Q: The target is SMODS-associated and fused to various effectors domain-containing protein, from unclassified Caudoviricetes.

Target sequence: MTQTPPTVYVVQENPRINYTPAEKFGIVKFLTADEYSPSQHSIRNKRILEDVIRGLANFDPDRDYIVLSGNPIVMSFAFSLVLQRKGYLKALWYQSMDRDYVEVSFNPRTVLDLAD

Starting minibinder: SSSSSFYKRILKSMLSLLKTMKALAEKKFPPSESKDLIEAIDKTIDAVEKLEEEVDNEDDDDEFFNKILFLLGEVHGKIMAFFELIVRRRRRH

Backbone model:
């Protein structure tokens, strides 16, 4: 009937970042409560990674995007997880020179491109 | 154990991503642009595979998990270097 609109996944909300430029790609969704710390107990850090798994349950590599920002460990984990779905993904990377996000397809089957 | 299963999932996910980045770097960029990244990716793959060999035999769960977190940080560096390579090529035509 109707398709689900694209979701733009951001692993960690940063209140100093304006995500409005990403909204042209879809509805922005944040995955974590943003309290990861390397010095915290391992149980809490494991729970954060488990929340990422649950938050990405409906990620669709053909429709959705992942933003290259946030805590390095959480971001790389999210990236690794979504790649395992179909072996490709669409990423958004903020370019300060352009004040905008560039789309980069991560797809072994096709030529890697910056999209519009 | 359930911890071992969770760790194996994380390690396998990292390997899949690293191998995909390596394959793309090899196919889409000349060696003059990609050789350093590919070598760095190979070192990280080796480290992940070595840790994968230890997953069922670890004595200290917290220490082992901290090694996984360290590798996730290494993978982040490779992700960013890979996207810098893509963006740089776009700008050069």
């Amino acid at each position: 009937m109707t398709q689900t609109p694209p979701t733009v996944y951001v692993v960690q909300e940063n209140p100093r970042i304006n995500y409005t430029p990403a909204e042209k790609f879809g509805i922005v969704k944040f995955l974590t409560a943003d309290e990861y710390s390397p010095s915290q107990h391992s149980i809490r850090n494991k729970r954060i990674l488990e929340d990422v798994i649950r938050g990405l349950a409906n990620f669709d590599p053909d429709r959705d995007y992942i933003v290259l920002s946030g805590n390095p460990i959480v971001m790389s984990f999210a990236f690794s997880l979504v790649l395992q779905r179909k072996g490709y993904l669409k990423a958004l990377w903020y370019q300060s020179m352009d004040r905008d996000y560039v789309e980069v397809s991560f797809n072994p089957r096709t030529v890697l491109d910056l999209a519009d | 154990s359930s911890s071992s299963s969770f760790y194996k999932r994380i390690l396998k996910s990292m390997l899949s991503l690293l191998k995909t980045m390596k394959a793309l770097a090899e196919k889409k960029f000349p060696p003059s642009e990609s050789k350093d990244l590919i070598e760095a990716i190979d070192k990280t793959i080796d480290a992940v595979e070595k840790l994968e060999e230890e997953v069922d035999n670890e004595d200290d769960d917290d220490e082992f998990f901290n090694k996984i977190l360290f590798l996730l940080g290494e993978v982040h560096g490779k992700i960013m270097a890979f996207f810098e390579l893509i963006v740089r090529r776009r700008r050069r035509h």

Every structure and binding effect here is a computed prediction, not a measurement.

How do Y7F, L24F, D62V and I79M rate together? The binder's Tyr7 and Asp62 hydrogen-bond to the target's Lys46 and Ser42, respectively; Leu24 touches target Phe106 and Pro108, and Ile79 target Ser76 and Phe79.

A: Very harmful, the predictions say. Both hydrogen bonds vanish, as does binder Asp61's salt bridge to target Lys46. Phe24 shifts to target Val111, while Met79 keeps the same partners. The polar losses may be responsible, but no mutation is isolated.

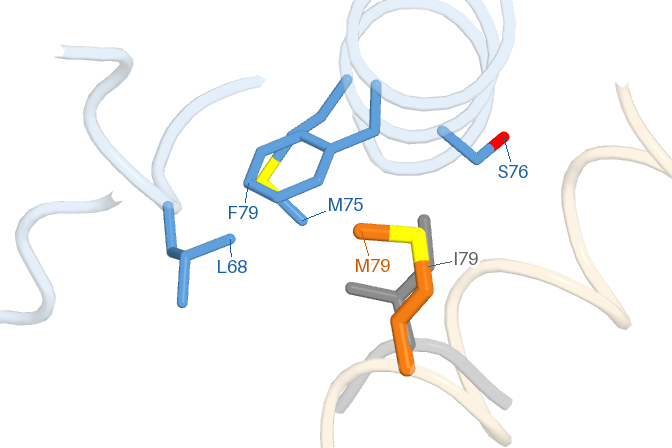
I79M beside target Leu68, Met75, Ser76 and Phe79, with the old side chain gray, the new orange and the target blue. The close-ups each come from a single predicted structure, whose polar contacts are dashed; the description keeps to bonds found in a majority of the models.

Q: Binder Arg91 hydrogen-bonds to target Gln95 and pairs with Asp98. Which way does R91H push binding?

A: Predicted binding stays put. His91 loses both links, suggesting they contribute little.

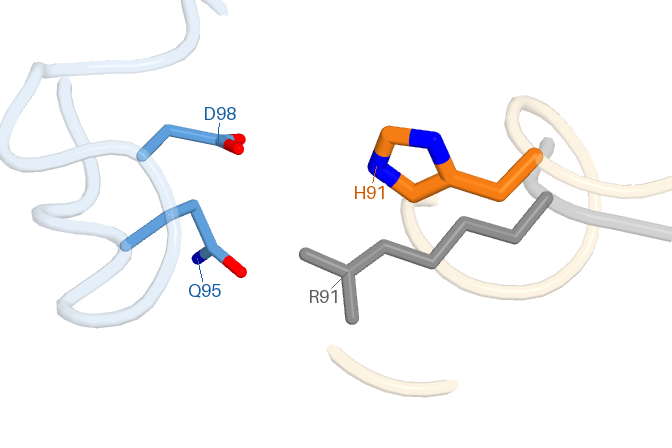
R91H with target Gln95 and Asp98.

Q: Do F6M, S16T, L17I and H76L improve on the working design? Phe6 touches target Glu50; Ser16 grazes target Leu83 and Gln84; Leu17 meets target Phe79, Ser80, Leu83 and Phe106; and His76 meets target Pro72 and Met75.

A: No, they are a large predicted step backward. No reliable bound arrangement emerges, so contacts cannot explain it.

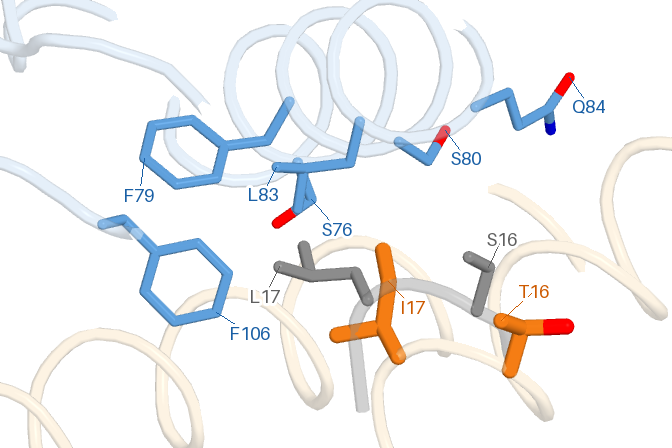
L17I and S16T near target Phe79, Ser80, Leu83 and Gln84.

Q: Would Y7Q alone raise or lower binding? Tyr7 both hydrogen-bonds to and rests against target Lys46.

A: Lower it, according to the model. Gln7 finds no lasting partner, and binder Asp61 again loses its salt bridge, although Asp62 now leans on target Ser42. Tyrosine probably holds the flexible lysine in place.

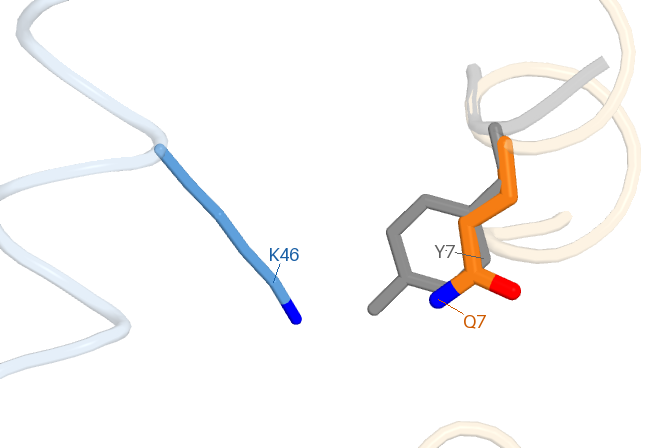
Y7Q with target Lys46.

Q: Binder Phe83 sits among target Leu68, Phe79, Ala91, Trp93, Val104 and Phe106. Does F83V tighten or loosen the complex?

A: It tightens the modelled complex and joins the working design. Val83 keeps these partners except Phe79 and Ala91. The ring may crowd a pocket that valine fills comfortably.

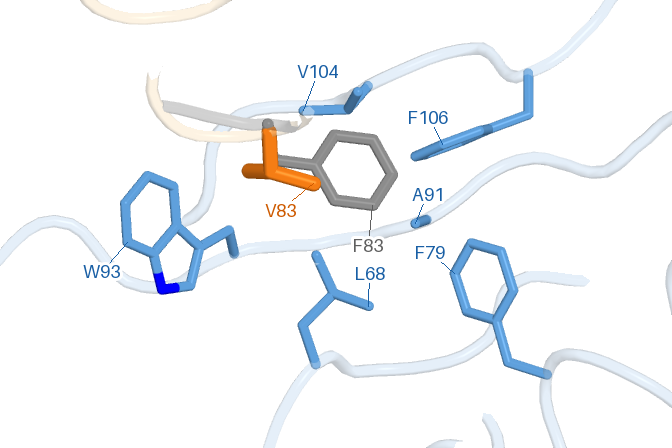
F83V among target Leu68, Trp93, Val104 and Phe106.

Q: How does S16T rate alone, where serine just brushes target Leu83 and Gln84?

A: Neutral, by prediction. Threonine's extra methyl leaves the contact just as faint.

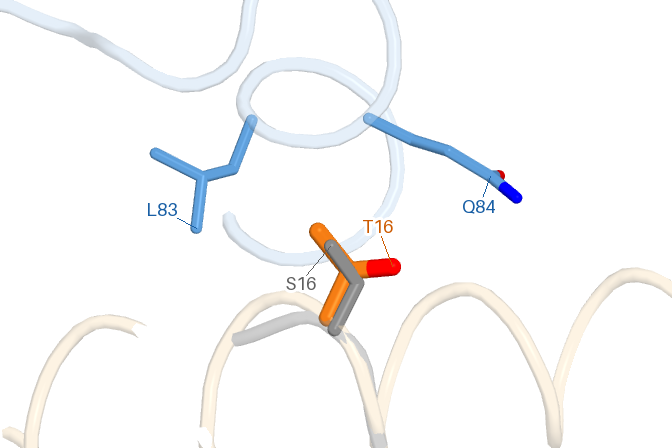
S16T with target Leu83 and Gln84.

Q: Where do F65W, M80I, E84F and R89H take binding? Phe65 lies against target Asn45, Lys46 and Leu49, Met80 and Glu84 touch target Trp93, and Arg89 has no regular partner.

A: Sharply downward in the model, which cannot place the binder with confidence. The larger rings might clash, but the cause is unresolved.

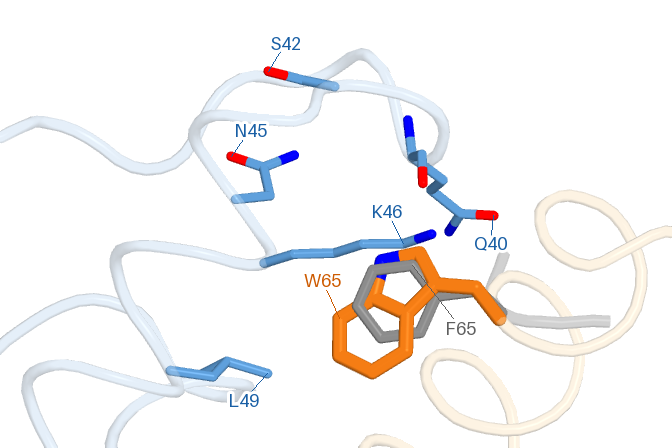
F65W near target Asn45, Lys46 and Leu49.

Q: Are K8R, L24K, F70S and V83F an improvement? Lys8 and Phe70 make no stable target contact, Leu24 touches target Phe106 and Pro108, and Val83 occupies the pocket by target Trp93.

A: No, a predicted step backward. Arg8 and Ser70 stay uninvolved, Lys24 loses Pro108, and Phe83 regains target Phe79. Undoing F83V plausibly contributes, given its effect alone.

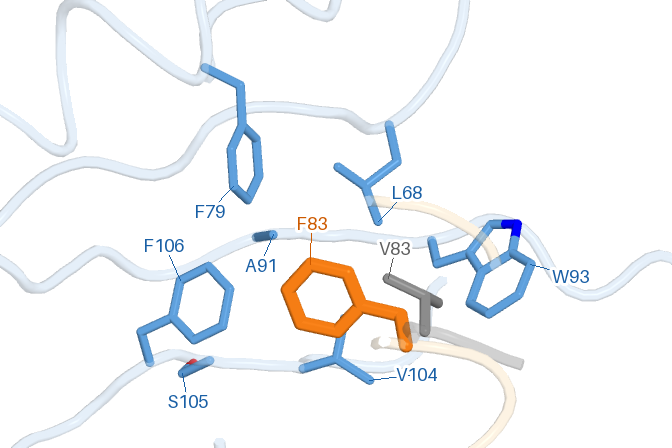
V83F among target Leu68, Phe79, Trp93 and Phe106.

Q: Would S16L raise or lower binding, given Ser16's glancing contact with target Leu83 and Gln84?

A: Neither is expected. Leucine settles against both residues, but this seemingly peripheral contact brings no gain.

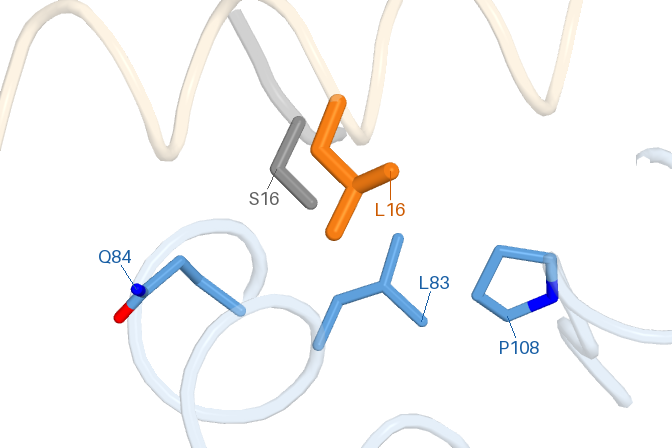
S16L near target Leu83, Gln84 and Pro108.

Q: Do M14Q, D61S, F82Q and R89V tighten or loosen the complex? Met14 skims target Ser80, Asp61 pairs with target Lys46, Phe82 rests on target Phe106, and Arg89 is free.

A: They greatly loosen the modelled complex. Gln14 hydrogen-bonds to Ser80, binder Asp60 takes over from position 61 at Lys46, and binder Leu69 reaches target Tyr36. Val89 stays free. Gln82 hardly reaches Phe106, so lost aromatic packing is one suspect.

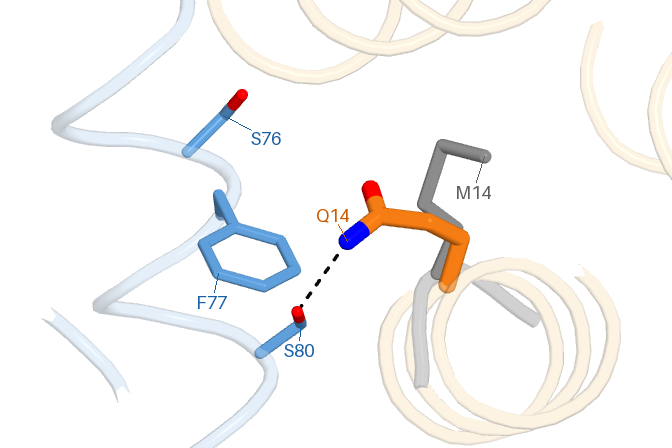
M14Q near target Ser76, Phe77 and Ser80.

Q: Binder Ala23 has no consistent target contact. How does A23F rate?

A: Beneficial, by prediction, and it enters the working design. The ring reaches target Pro108, probably burying nonpolar surface that alanine leaves exposed.

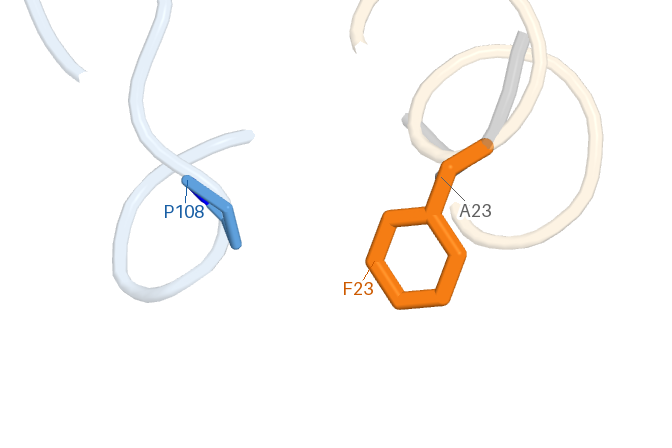
A23F with target Pro108.

Q: Which way do M14A, L17A, L69Q and E84K move binding? Met14 grazes target Ser80; Leu17 meets target Phe79, Ser80, Leu83 and Phe106; Leu69 touches target Ile73; and Glu84 touches target Trp93.

A: Upward in the model, so all four are carried forward. Gln69 keeps Ile73 and adds hydrogen bonds to target Tyr36 and Asn45. Ala17 retains only Phe79 and Ser80, while Ala14 and Lys84 keep their predecessors' partners. Elsewhere, binder Phe6, Arg9 and Met21 gain target Leu49, Ile53 and Phe79, respectively, while binder Ser13 and Leu24 lose target Gln84 and Pro108. The new hydrogen bonds or a resettled first helix could help, but the credit cannot be divided.

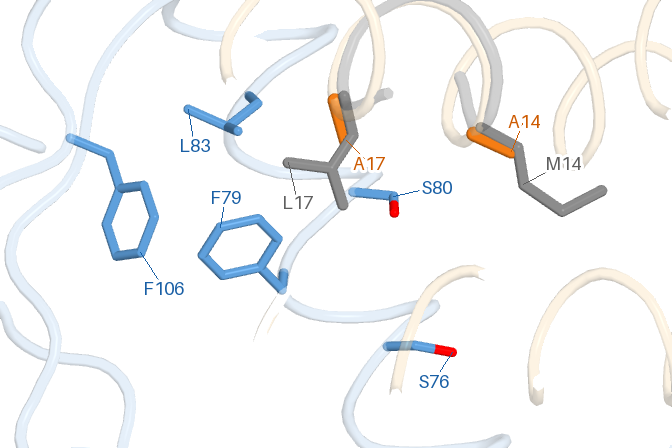
L17A and M14A near target Phe79, Ser80, Leu83 and Phe106.

Q: Do F6Y, A17Q, L24Y and K28W improve on that? Phe6 contacts target Lys46, Leu49 and Glu50; Ala17 target Phe79 and Ser80; Leu24 target Phe106; and Lys28 target Val111.

A: No, predicted binding falls steeply, with no trustworthy placement of the binder. Every side chain grows, so crowding is possible but unproven.

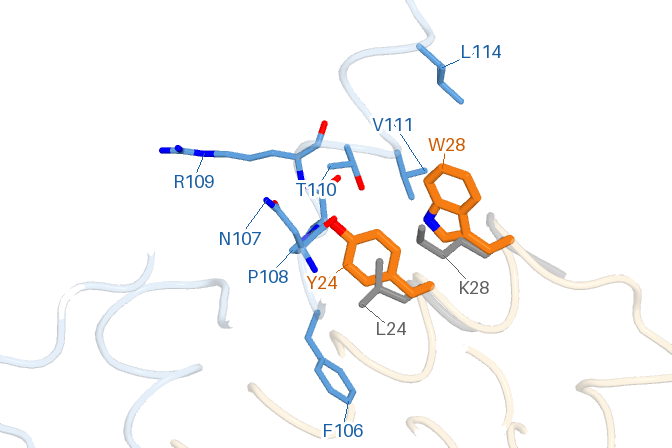
L24Y and K28W, overlaid on the working design's pose, near target Phe106, Pro108 and Val111.

Q: Binder Phe23 now covers target Pro108, Val111 and Leu112. Would F23R raise or lower binding?

A: It is expected to change little, and Phe23 stays. Arginine only skims Pro108, but binder Leu24 regains that residue as other contacts shuffle. Such compensation may mean a ring is not essential here.

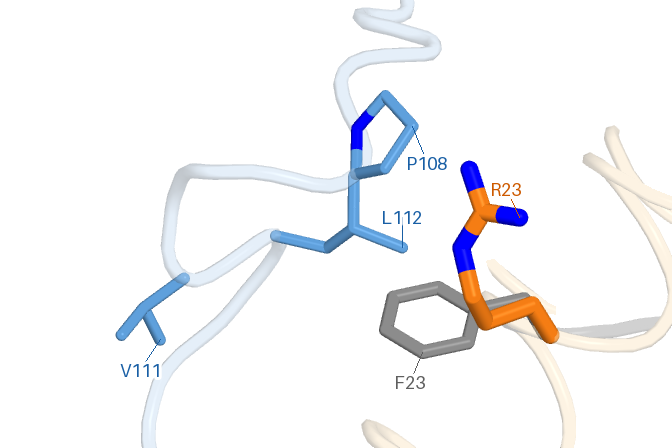
F23R with target Pro108, Val111 and Leu112.

Q: Do S16L, L24Y, L72Q and R91K tighten or loosen the complex? Ser16 touches target Gln84 and Leu24 target Phe106. Leu72 lies on target Ile73 and Phe77, with a backbone hydrogen bond to Ser76, and Arg91 links to target Gln95 and Asp98.

A: They loosen the modelled complex. Leu16 keeps Gln84, Tyr24 adds target Val111, Gln72 adds a hydrogen bond to Ser76, and Lys91 loses Asp98. Binder Ala17 and Met21 also leave target Phe79. Single mutations at 16 and 91 are neutral, so suspicion falls on bulk at 24 or an amide in the greasy site at 72.

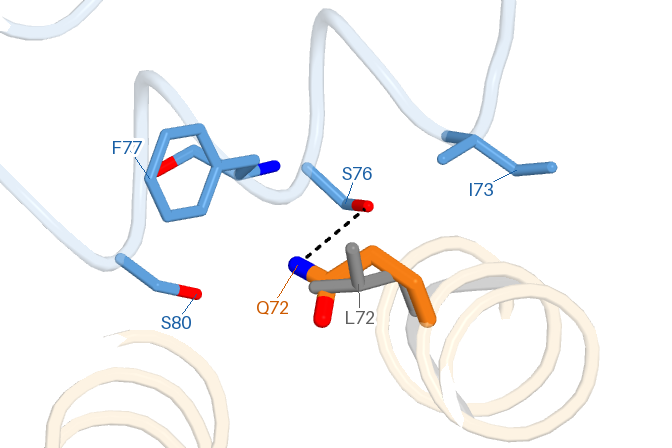
L72Q near target Ile73, Ser76 and Phe77.

Q: How does H76F rate, where histidine rests on target Pro72 and Met75?

A: Neutral, by prediction, so His76 remains. Phenylalanine touches the same residues, suggesting either flat ring serves.

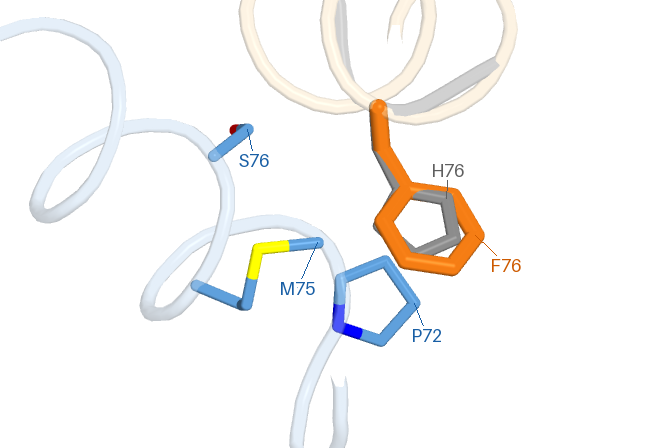
H76F near target Pro72, Met75 and Ser76.

Q: Which design is best overall?

A: The one carrying M14A, L17A, A23F, L69Q, F83V and E84K, predicted to bind far better than the start, with a confidently modelled interface.

Final sequence: SSSSSFYKRILKSALSALKTMKFLAEKKFPPSESKDLIEAIDKTIDAVEKLEEEVDNEDDDDEFFNKIQFLLGEVHGKIMAFVKLIVRRRRRH

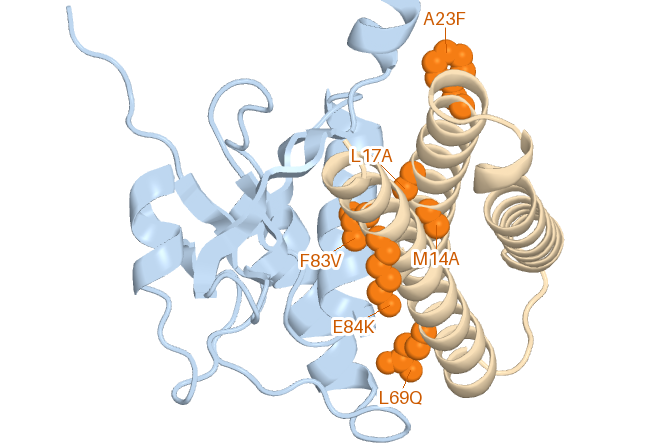
The final complex, with the target pale blue, the binder pale orange and changed side chains as orange spheres.

Q: What does this target want from a binder?

A: The predictions favor a largely nonpolar face on the binder's first and third helices, with polar anchors at one end. Single mutations support Tyr7 against target Lys46, compact Val83 in the pocket by target Trp93, and more reach than alanine at 23, toward target Pro108.

Combined mutations more tentatively favor Gln69 by target Tyr36 and Asn45, alanines at 14 and 17, and keeping acidic Asp61 and Asp62, aromatic Phe65 and Phe82, and leucines at 24 and 72. Positions 16, 76 and 91 tolerate the single substitutions tried.

The predictions argue against replacing Tyr7, overfilling position 83, or enlarging several interface residues at once. Extra contacts alone do not ensure better predicted binding.